# Substitutions in a minibinder against a YgiT-type zinc finger protein

The binder covers a broad surface of a bacterial YgiT-type zinc finger protein, made up of largely hydrophobic strands, helices rich in acidic residues and the loops between them. It is a 72-residue minibinder with one helix and five strands. All structures and binding effects described here come from computation, not experiment.

Target sequence: MAEVPQFETVDDEVEFWETHSTADYWDDMEKAEFQLEPHRNLLHPKLIFLADRPARCPRCHHEVDEVFIQFVAMQDGRLVMIRDVPALRCRVNGHEYMLERTLDQVEHVLNLENLQKLRPAEMLHVPVFKLGVAA

Starting binder sequence: NRLVPVTVRRSNQRTPMTYAVLEDQVPAFLRSAARRMARNGYEEAEVRLSPRLSVILYPDAGGRIRARVERR

In silico complex, binder last:
């Protein structure tokens, strides 16, 4: 049975997967089909990482447009919104992707917010409802 | 080309942040995550290749990013 080796460094692991197919280790993995339900159980848009700008949508092969989105995250009970986030959006099916540079910027903003080192541009007032409760 | 769940966690956070990565982008994501973890305050990044197999990125005591494979 082929087993995935333990790696000492991230660079070694990257090189391993660049030169080996995950299919060759199928017995060490259960095949799983993950479908991330867009917007269900999440408070922010579904994010799909891409290292480089694709020519077409990697999932459906239609054209992608450059768009700006709102990124919403929950950080320990605090709702945080980042506006004007560059993204790619599939023209037909609306699949959204974030390039590495953008993801790095978003993560950095979230880190600075967590450390209270960043002044917000505005504050939002968000209504809160309870399921099944009438006034 | 299936989606692979990724979870990242900062120290002192109870709720991790999740992404999705296309399977053929996993090597690029691992390299990118290793570069970004110290700058962005992450304690751990988990790439879940299957329900029973994950790759975990974490900083060691010296701040060097390490990788390990976790089986369940």
């Amino acid at each position: 049975m082929a087993e995935v080796p333990q790696f000492e460094t991230v660079d070694d692991e990257v090189e391993f997967w660049e030169t080996h197919s995950t299919a060759d280790y199928w017995d060490d993995m259960e095949k799983a089909e993950f479908q991330l339900e867009p917007h269900r159980n999440l408070l922010h848009p579904k994010l799909i990482f891409l290292a480089d700008r694709p020519a077409r949508c990697p999932r459906c092969h239609h054209e992608v447009d450059e768009v700006f989105i709102q990124f919403v995250a929950m950080q320990d009970g605090r709702l945080v919104m980042i506006r004007d986030v560059p993204a790619l959006r599939c023209r037909v099916n609306g699949h959204e992707y974030m390039l590495e540079r953008t993801l790095d910027q978003v993560e950095h903003v979230l880190n600075l917010e967590n450390l209270q080192k960043l002044r917000p541009a505005e504050m939002l007032h968000v209504p809160v409802f309870k399921l099944g409760v009438a006034a | 080309n299936r989606l692979v769940p990724v979870t990242v966690r900062r120290s002192n956070q109870r709720t991790p942040m999740t992404y999705a990565v296309l399977e053929d982008q996993v090597p690029a994501f691992l390299r990118s995550a290793a570069r970004r973890m110290a700058r962005n305050g992450y304690e751990e990044a988990e790439v879940r290749l299957s329900p029973r197999l994950s790759v975990i990125l974490y900083p060691d005591a010296g701040g060097r990013i390490r990788a390990r494979v976790e089986r369940r």

Substitutions always refer to the binder. Each variant is made from, and compared with, the best design so far.

## 1. Q13G/N40F

Q13G/N40F leaves predicted binding essentially unchanged and is not kept. In a binder loop, glycine removes the hydrogen bond from Q13 to target Q75. On the binder helix, N40 hydrogen-bonds to target D104 and E107, whereas F40 only packs against target E107, H108 and N111. The ring may compensate for the lost polar contacts, but the two effects cannot be separated.

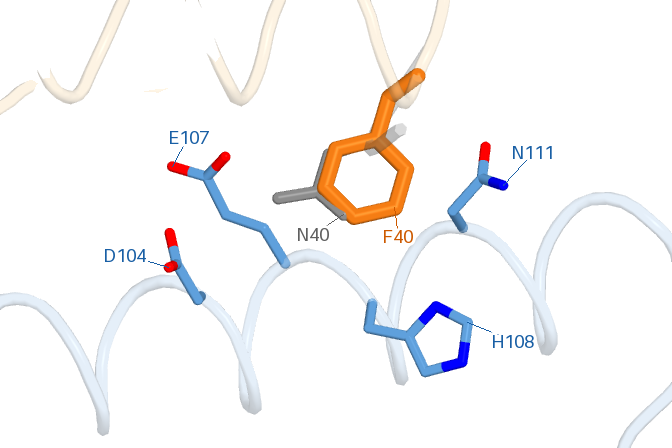
N40F beside target D104, E107, H108 and N111, with the old side chain in gray, the new one in orange and target residues in blue. Each close-up shows one of several predicted models, with close polar atoms joined by dashes; the text counts only contacts that most of the models share.

## 2. F29L/R66K

F29L/R66K underperforms badly in silico. Binder F29, on the helix, originally rests against target F49, and R66, in the fifth strand, hydrogen-bonds to the backbone of target E8. The variant cannot be placed reliably on the target, so its contacts are unknown. Both changes are chemically conservative, and either could be responsible.

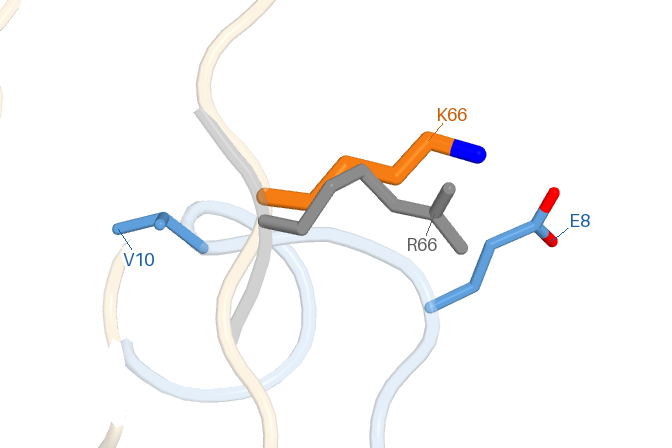
R66K near target E8 and V10, with the variant laid onto the earlier design's pose.

## 3. N12G

N12G is expected to reduce affinity. This binder loop position only grazes the target, near D76, with either residue. The binder nevertheless shifts, and its R10 loses hydrogen bonds to target Q75 and the E107 backbone. A more flexible loop may hold that neighboring arginine less well.

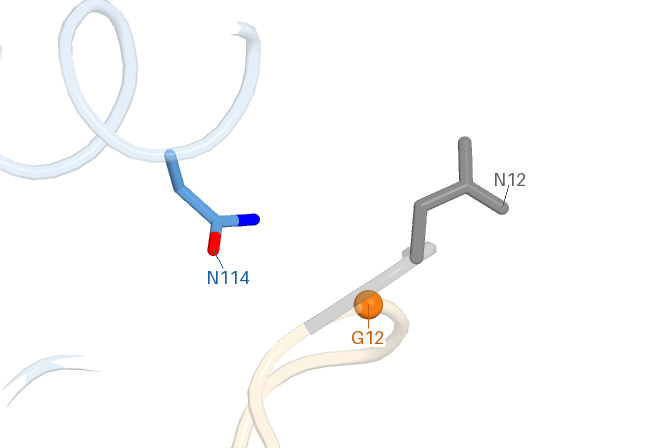
N12G near target N114, with the old binder laid onto the new pose.

## 4. R10Y

R10Y ranks lower. In the binder's first strand, R10 makes those hydrogen bonds and lies against target L110 and N111, while tyrosine scarcely reaches target E107. The pose moves, and binder residues 13 to 15 lose hydrogen bonds to target Q75 and D76. The ring appears to replace little of what arginine supplies in this setting.

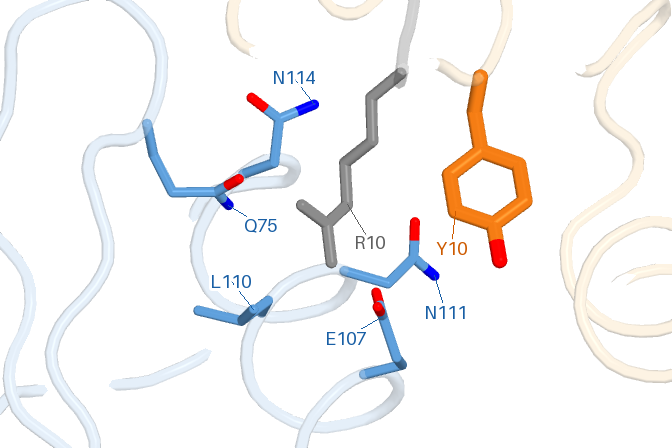
R10Y with target Q75, E107, L110, N111 and N114.

## 5. R10Y/N40F

R10Y/N40F gives a large predicted gain and becomes the best design so far. Binder Y10 again has little target contact, and F40 gives up the asparagine's hydrogen bonds while still packing against target E107 and H108. The binder repositions, bringing its M17 against target A73 and its Y19 against target M98.

R10Y alone is a predicted loss, and N40F shows no benefit alongside Q13G, so the gain seems to depend on the combination. Releasing both sets of hydrogen bonds may let the binder's second strand settle better onto hydrophobic surface.

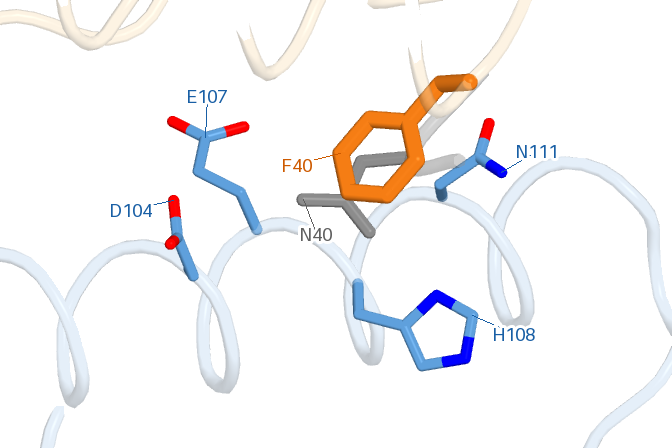
N40F with target D104, E107, H108 and N111.

## 6. V26Y

With V26Y, predicted binding is sharply reduced. Valine on the binder helix contacts target W26, whereas tyrosine lies against target W17. The pose changes, separating binder Y19, V21 and F29 from target M98, F49 and L103, respectively. The larger side chain probably does not fit without disturbing this hydrophobic center.

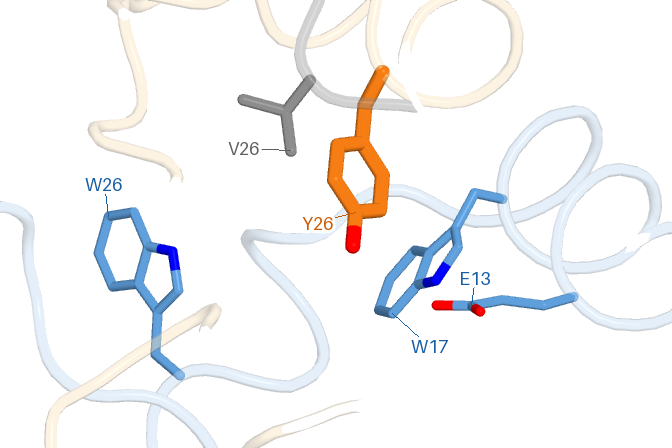
V26Y among target E13, W17 and W26.

## 7. T18F/Y19R

T18F/Y19R ranks far lower. In the binder's second strand, T18 touches target L42, while Y19 packs against target M98 and L103 and hydrogen-bonds to E107. No trustworthy bound arrangement emerges for the variant. A charge in the hydrophobic site of Y19 is a plausible cause, as is the added bulk at position 18.

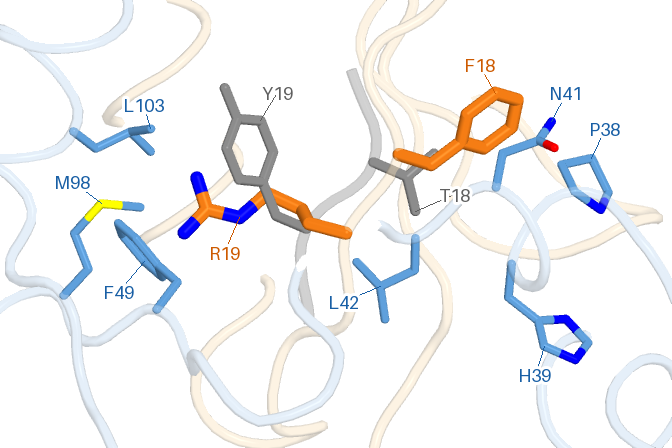
T18F/Y19R near target N41, L42, F49, M98 and L103, with the variant laid onto the earlier design's pose.

## 8. Q13G

Q13G outperforms the best design so far in silico and is carried forward. By now binder Q13 no longer bonds to target Q75 and only brushes N114, and glycine makes no lasting contact. Along the binder helix, Q25, P27 and A34 gain packing against target F49, W17 and V10, respectively. Glycine may relax the loop at little cost, although the local contacts do not explain these distant changes.

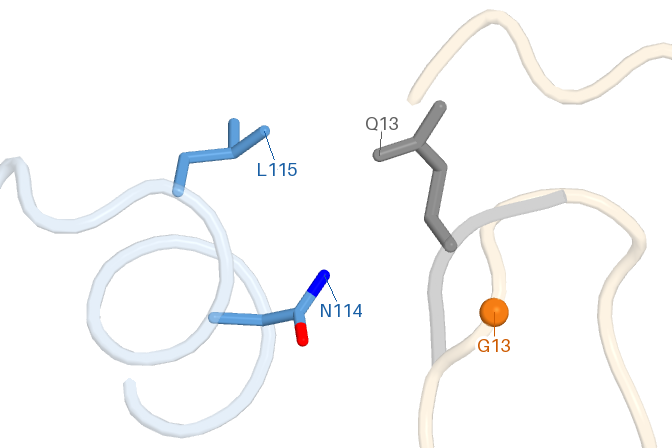
Q13G near target N114 and L115.

## 9. R66M/V69Y

R66M/V69Y, in the binder's fifth strand, is a predicted loss. Methionine packs against target E8 and T9 but lacks the arginine's salt bridge and hydrogen bond to E8. Binder V69 touches target V4, and tyrosine adds packing with target F7 and hydrogen bonds to E13 and W17. These additions apparently fail to offset the lost charge pair or the cost of fitting a larger ring.

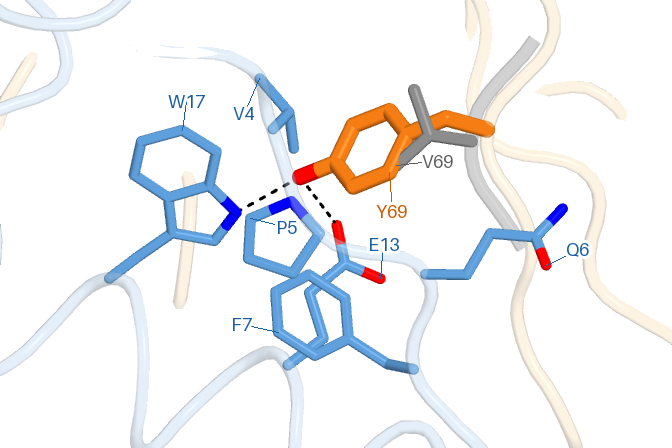
V69Y with target V4, F7, E13 and W17.

## 10. R14A/F29L

R14A/F29L is expected to reduce affinity greatly. Binder R14 reaches from its loop to form a salt bridge with target E107 and lie along L110 and N114, all of which alanine gives up. Binder F29 spans target F49 and L103, but leucine retains only F49. Either loss could matter, though F29L also appears in the poorly ranked variant 2.

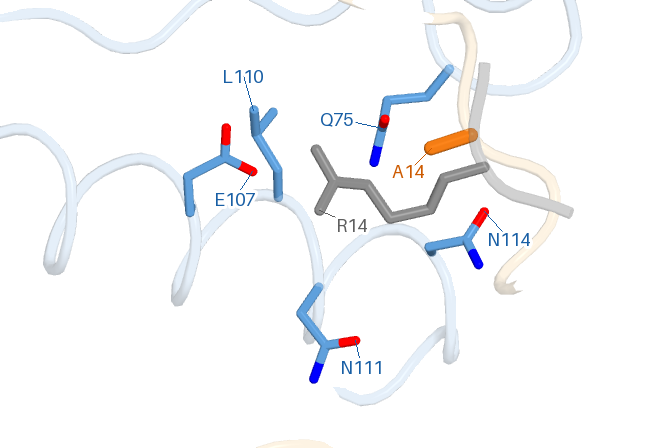
R14A with target Q75, E107, L110, N111 and N114.

## 11. R68Q/R71F

R68Q/R71F underperforms in silico. In the binder's fifth strand, glutamine packs against target Q6, which R68 hardly contacts. Phenylalanine replaces the salt bridge between binder R71 and target D28 with packing against target M1 and V4. Contacts with a possibly mobile chain end may be a poor exchange for that charge pair.

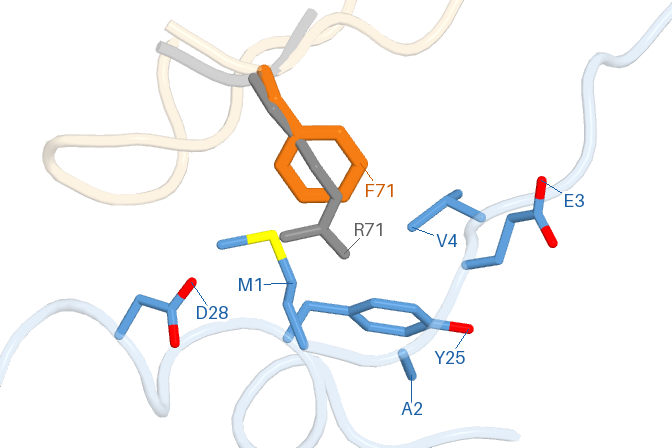
R71F with target M1, V4, Y25 and D28.

## 12. R71G

R71G reduces predicted binding. The salt bridge to target D28 disappears and glycine offers nothing in return, while binder R2 also loses packing with target E30. This single substitution suggests that the arginine is useful, although glycine could also loosen the end of the strand.

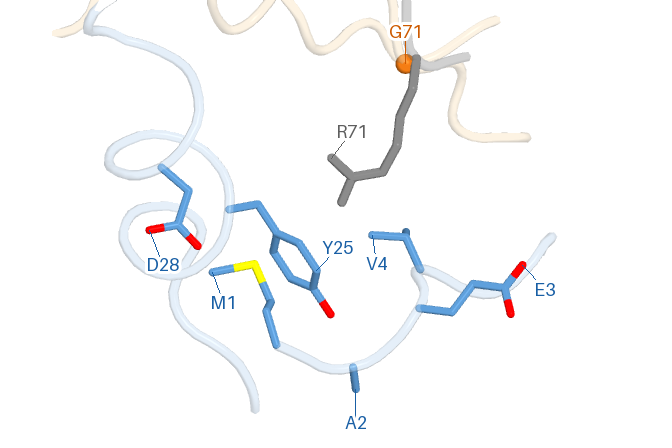
R71G near target V4, Y25 and D28.

## 13. V4Y

V4Y ranks about level with the best design so far and is not adopted. Valine in the binder's first strand touches target M29, whereas tyrosine finds no stable partner. The pose shifts and binder R31 loses its salt bridge to target E18, with no clear predicted cost. Position 4 therefore seems tolerant of a larger residue.

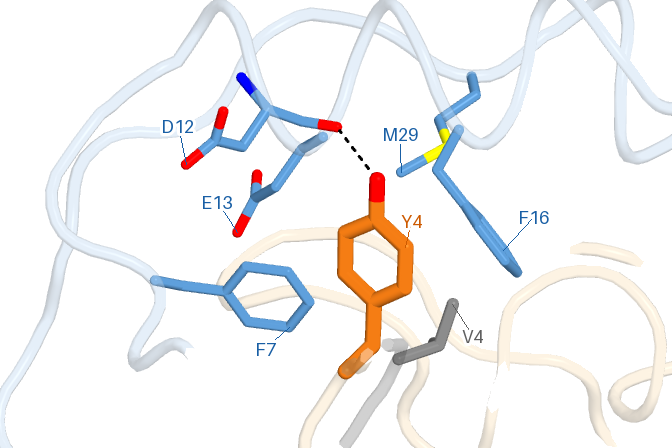
V4Y near target F7, E13, F16 and M29.

## 14. R2L/F29V

R2L/F29V produces a large predicted loss. Binder R2, near the N-terminus, lies against target W26 and pairs with E30, a salt bridge that leucine cannot make. Valine is probably too short to span target F49 and L103 as binder F29 does. The variant has no dependable pose, so neither explanation can be checked against new contacts.

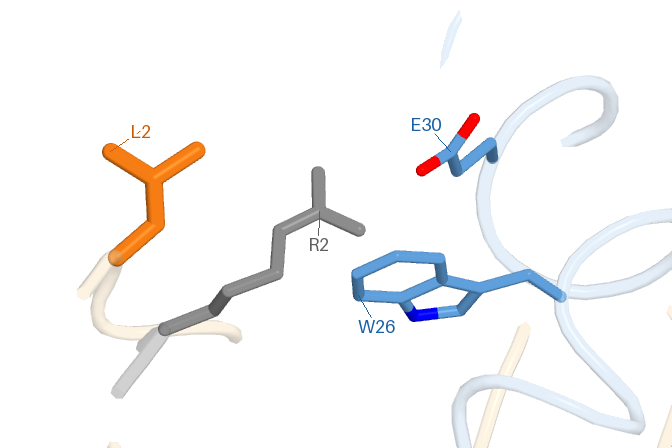
R2L near target W26 and E30, with the variant laid onto the earlier design's pose.

## 15. R71E

R71E ranks lower. Glutamate cannot pair with target D28 and makes no persistent contact, and binder F29 also loses target L103. Repulsion may contribute, but neutral replacements are predicted losses too. The simplest shared explanation is the missing positive charge near target D28.

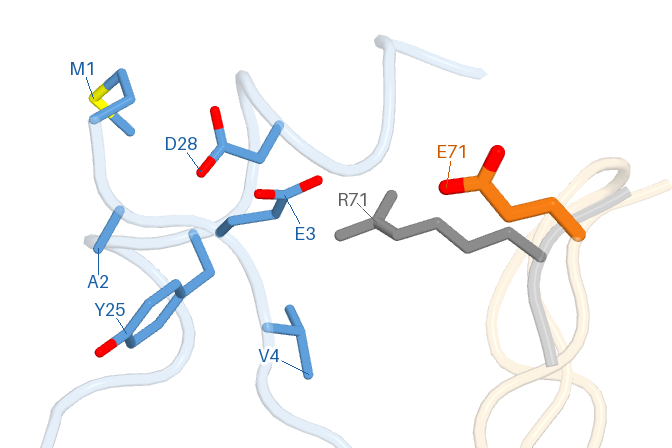
R71E near target V4, Y25 and D28.

## 16. L30Y

L30Y substantially reduces predicted binding. Leucine on the binder helix only skims target V10, E13 and W17, while tyrosine packs against the latter two and hydrogen-bonds to E13. Elsewhere, binder M17 loses target A73 and L110. The ring may act as a wedge, gaining local contacts at the expense of the wider fit.

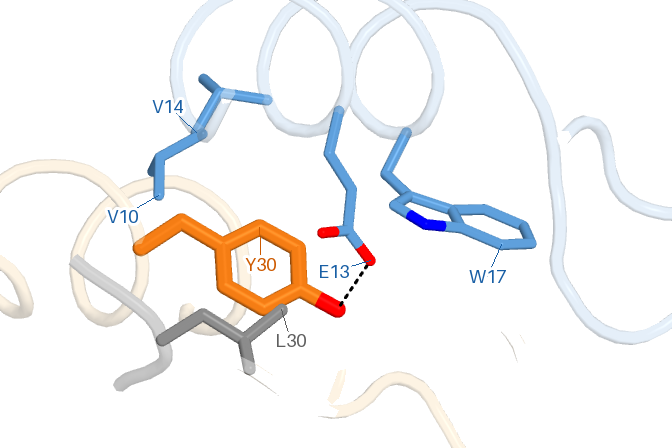
L30Y among target V10, E13, V14 and W17.

## 17. A20V/I65S

A20V/I65S is expected to enhance affinity and becomes the best design so far. In the binder's second strand, V20 keeps the alanine's backbone hydrogen bond to target F49 and packing with I48, and also reaches P45. Binder T18 gains a backbone hydrogen bond to target N41. In the fifth strand, S65 preserves the isoleucine's packing and backbone bond with target V10. Valine suits a strand and fills more hydrophobic space, but its contribution is not isolated from that of serine.

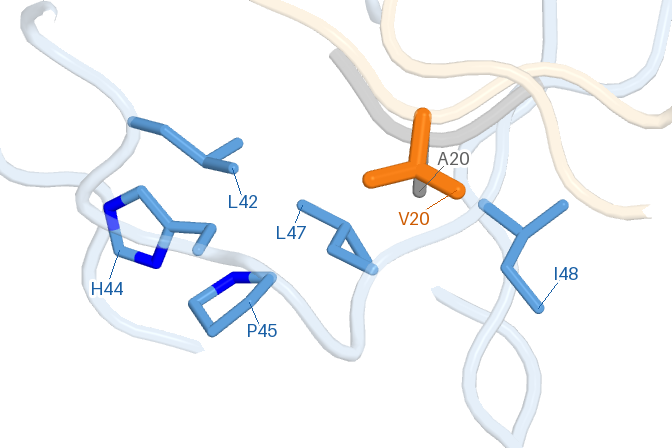
A20V with target L42, H44, P45, L47 and I48.

## 18. L30V

L30V leaves predicted binding about the same and is not retained. Binder L30 makes only glancing contact with target V10 and V14, and valine makes none consistently. Binder S32 loses its hydrogen bond to target E100 without evident cost. Together with L30Y, this suggests that position 30 contributes little directly but has limited room.

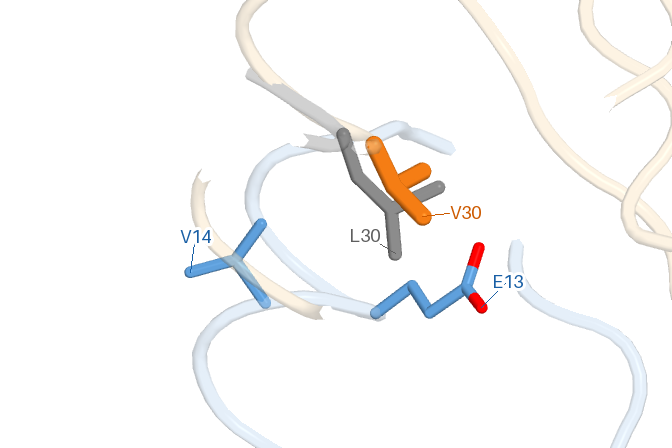
L30V near target E13 and V14.

## 19. R31Q/R66E

R31Q/R66E underperforms in silico. Binder R31 lies against target V14 from the helix, and binder R66 packs against target E8 and hydrogen-bonds to its backbone. Neither replacement holds a contact. Making the binder more negative opposite an acidic surface is probably unfavorable, though the share of each substitution is unknown.

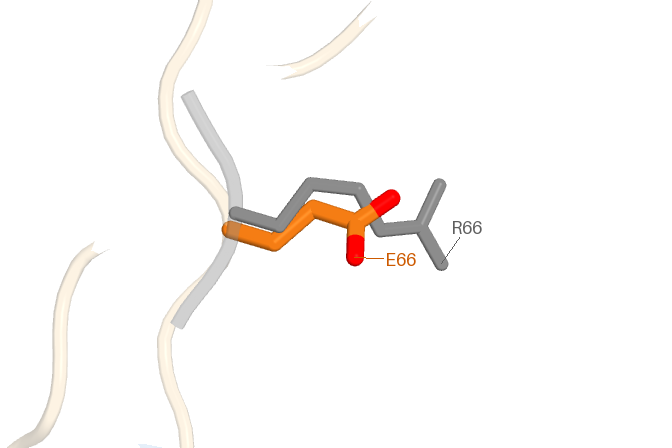
R66E, with the old binder laid onto the new pose and no target residue close enough to be drawn.

## The best design overall

Variant 17 is the best design, carrying R10Y/Q13G/A20V/N40F/I65S. It ranks far above the starting binder, and its interface is predicted with confidence.

Final binder sequence: NRLVPVTVRYSNGRTPMTYVVLEDQVPAFLRSAARRMARFGYEEAEVRLSPRLSVILYPDAGGRSRARVERR

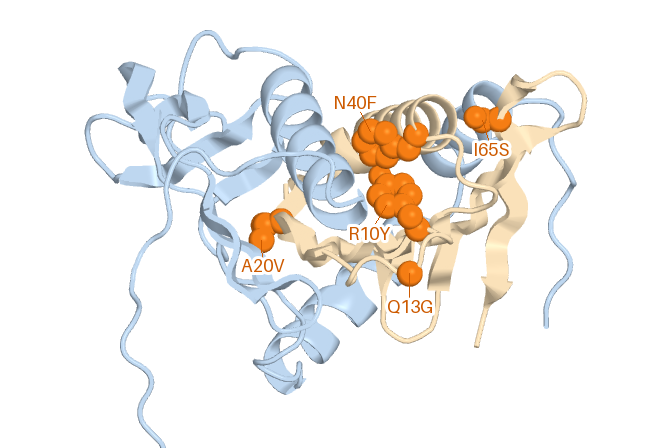
The final complex, with the target in pale blue, the binder in pale orange and the side chains that differ from the start as orange spheres.

## What the predictions favor

The predictions favor a hydrophobic center built on the binder's second strand and helix. Binder M17 covers target F71, A73 and L110, and Y19 covers target M98 and L103 while hydrogen-bonding to E107. Valine suits position 20, beside target P45 and I48, where the backbone pairs with target F49. Binder F29 spans target F49 and L103, and every variant that shrinks it ranks far lower, though always with a second substitution. F40, against target E107 and H108, is favored in combination with Y10, and glycine suits loop position 13 in that background.

Around this center, the acidic target appears to prefer arginine. The evidence is clearest for binder R71 near target D28, even though that salt bridge is not seen in the final model. Binder R2, R14 and R66, facing target E30, E107 and E8, respectively, also seem worth keeping, but are tested only in double substitutions.

The predictions disfavor tyrosine at binder positions 26 and 30, glycine at 12 in the starting background, and the combination of a bulky residue at 18 with a charge at 19. Extra local contacts offer no predicted benefit in the variants where the hydrophobic center loses its fit.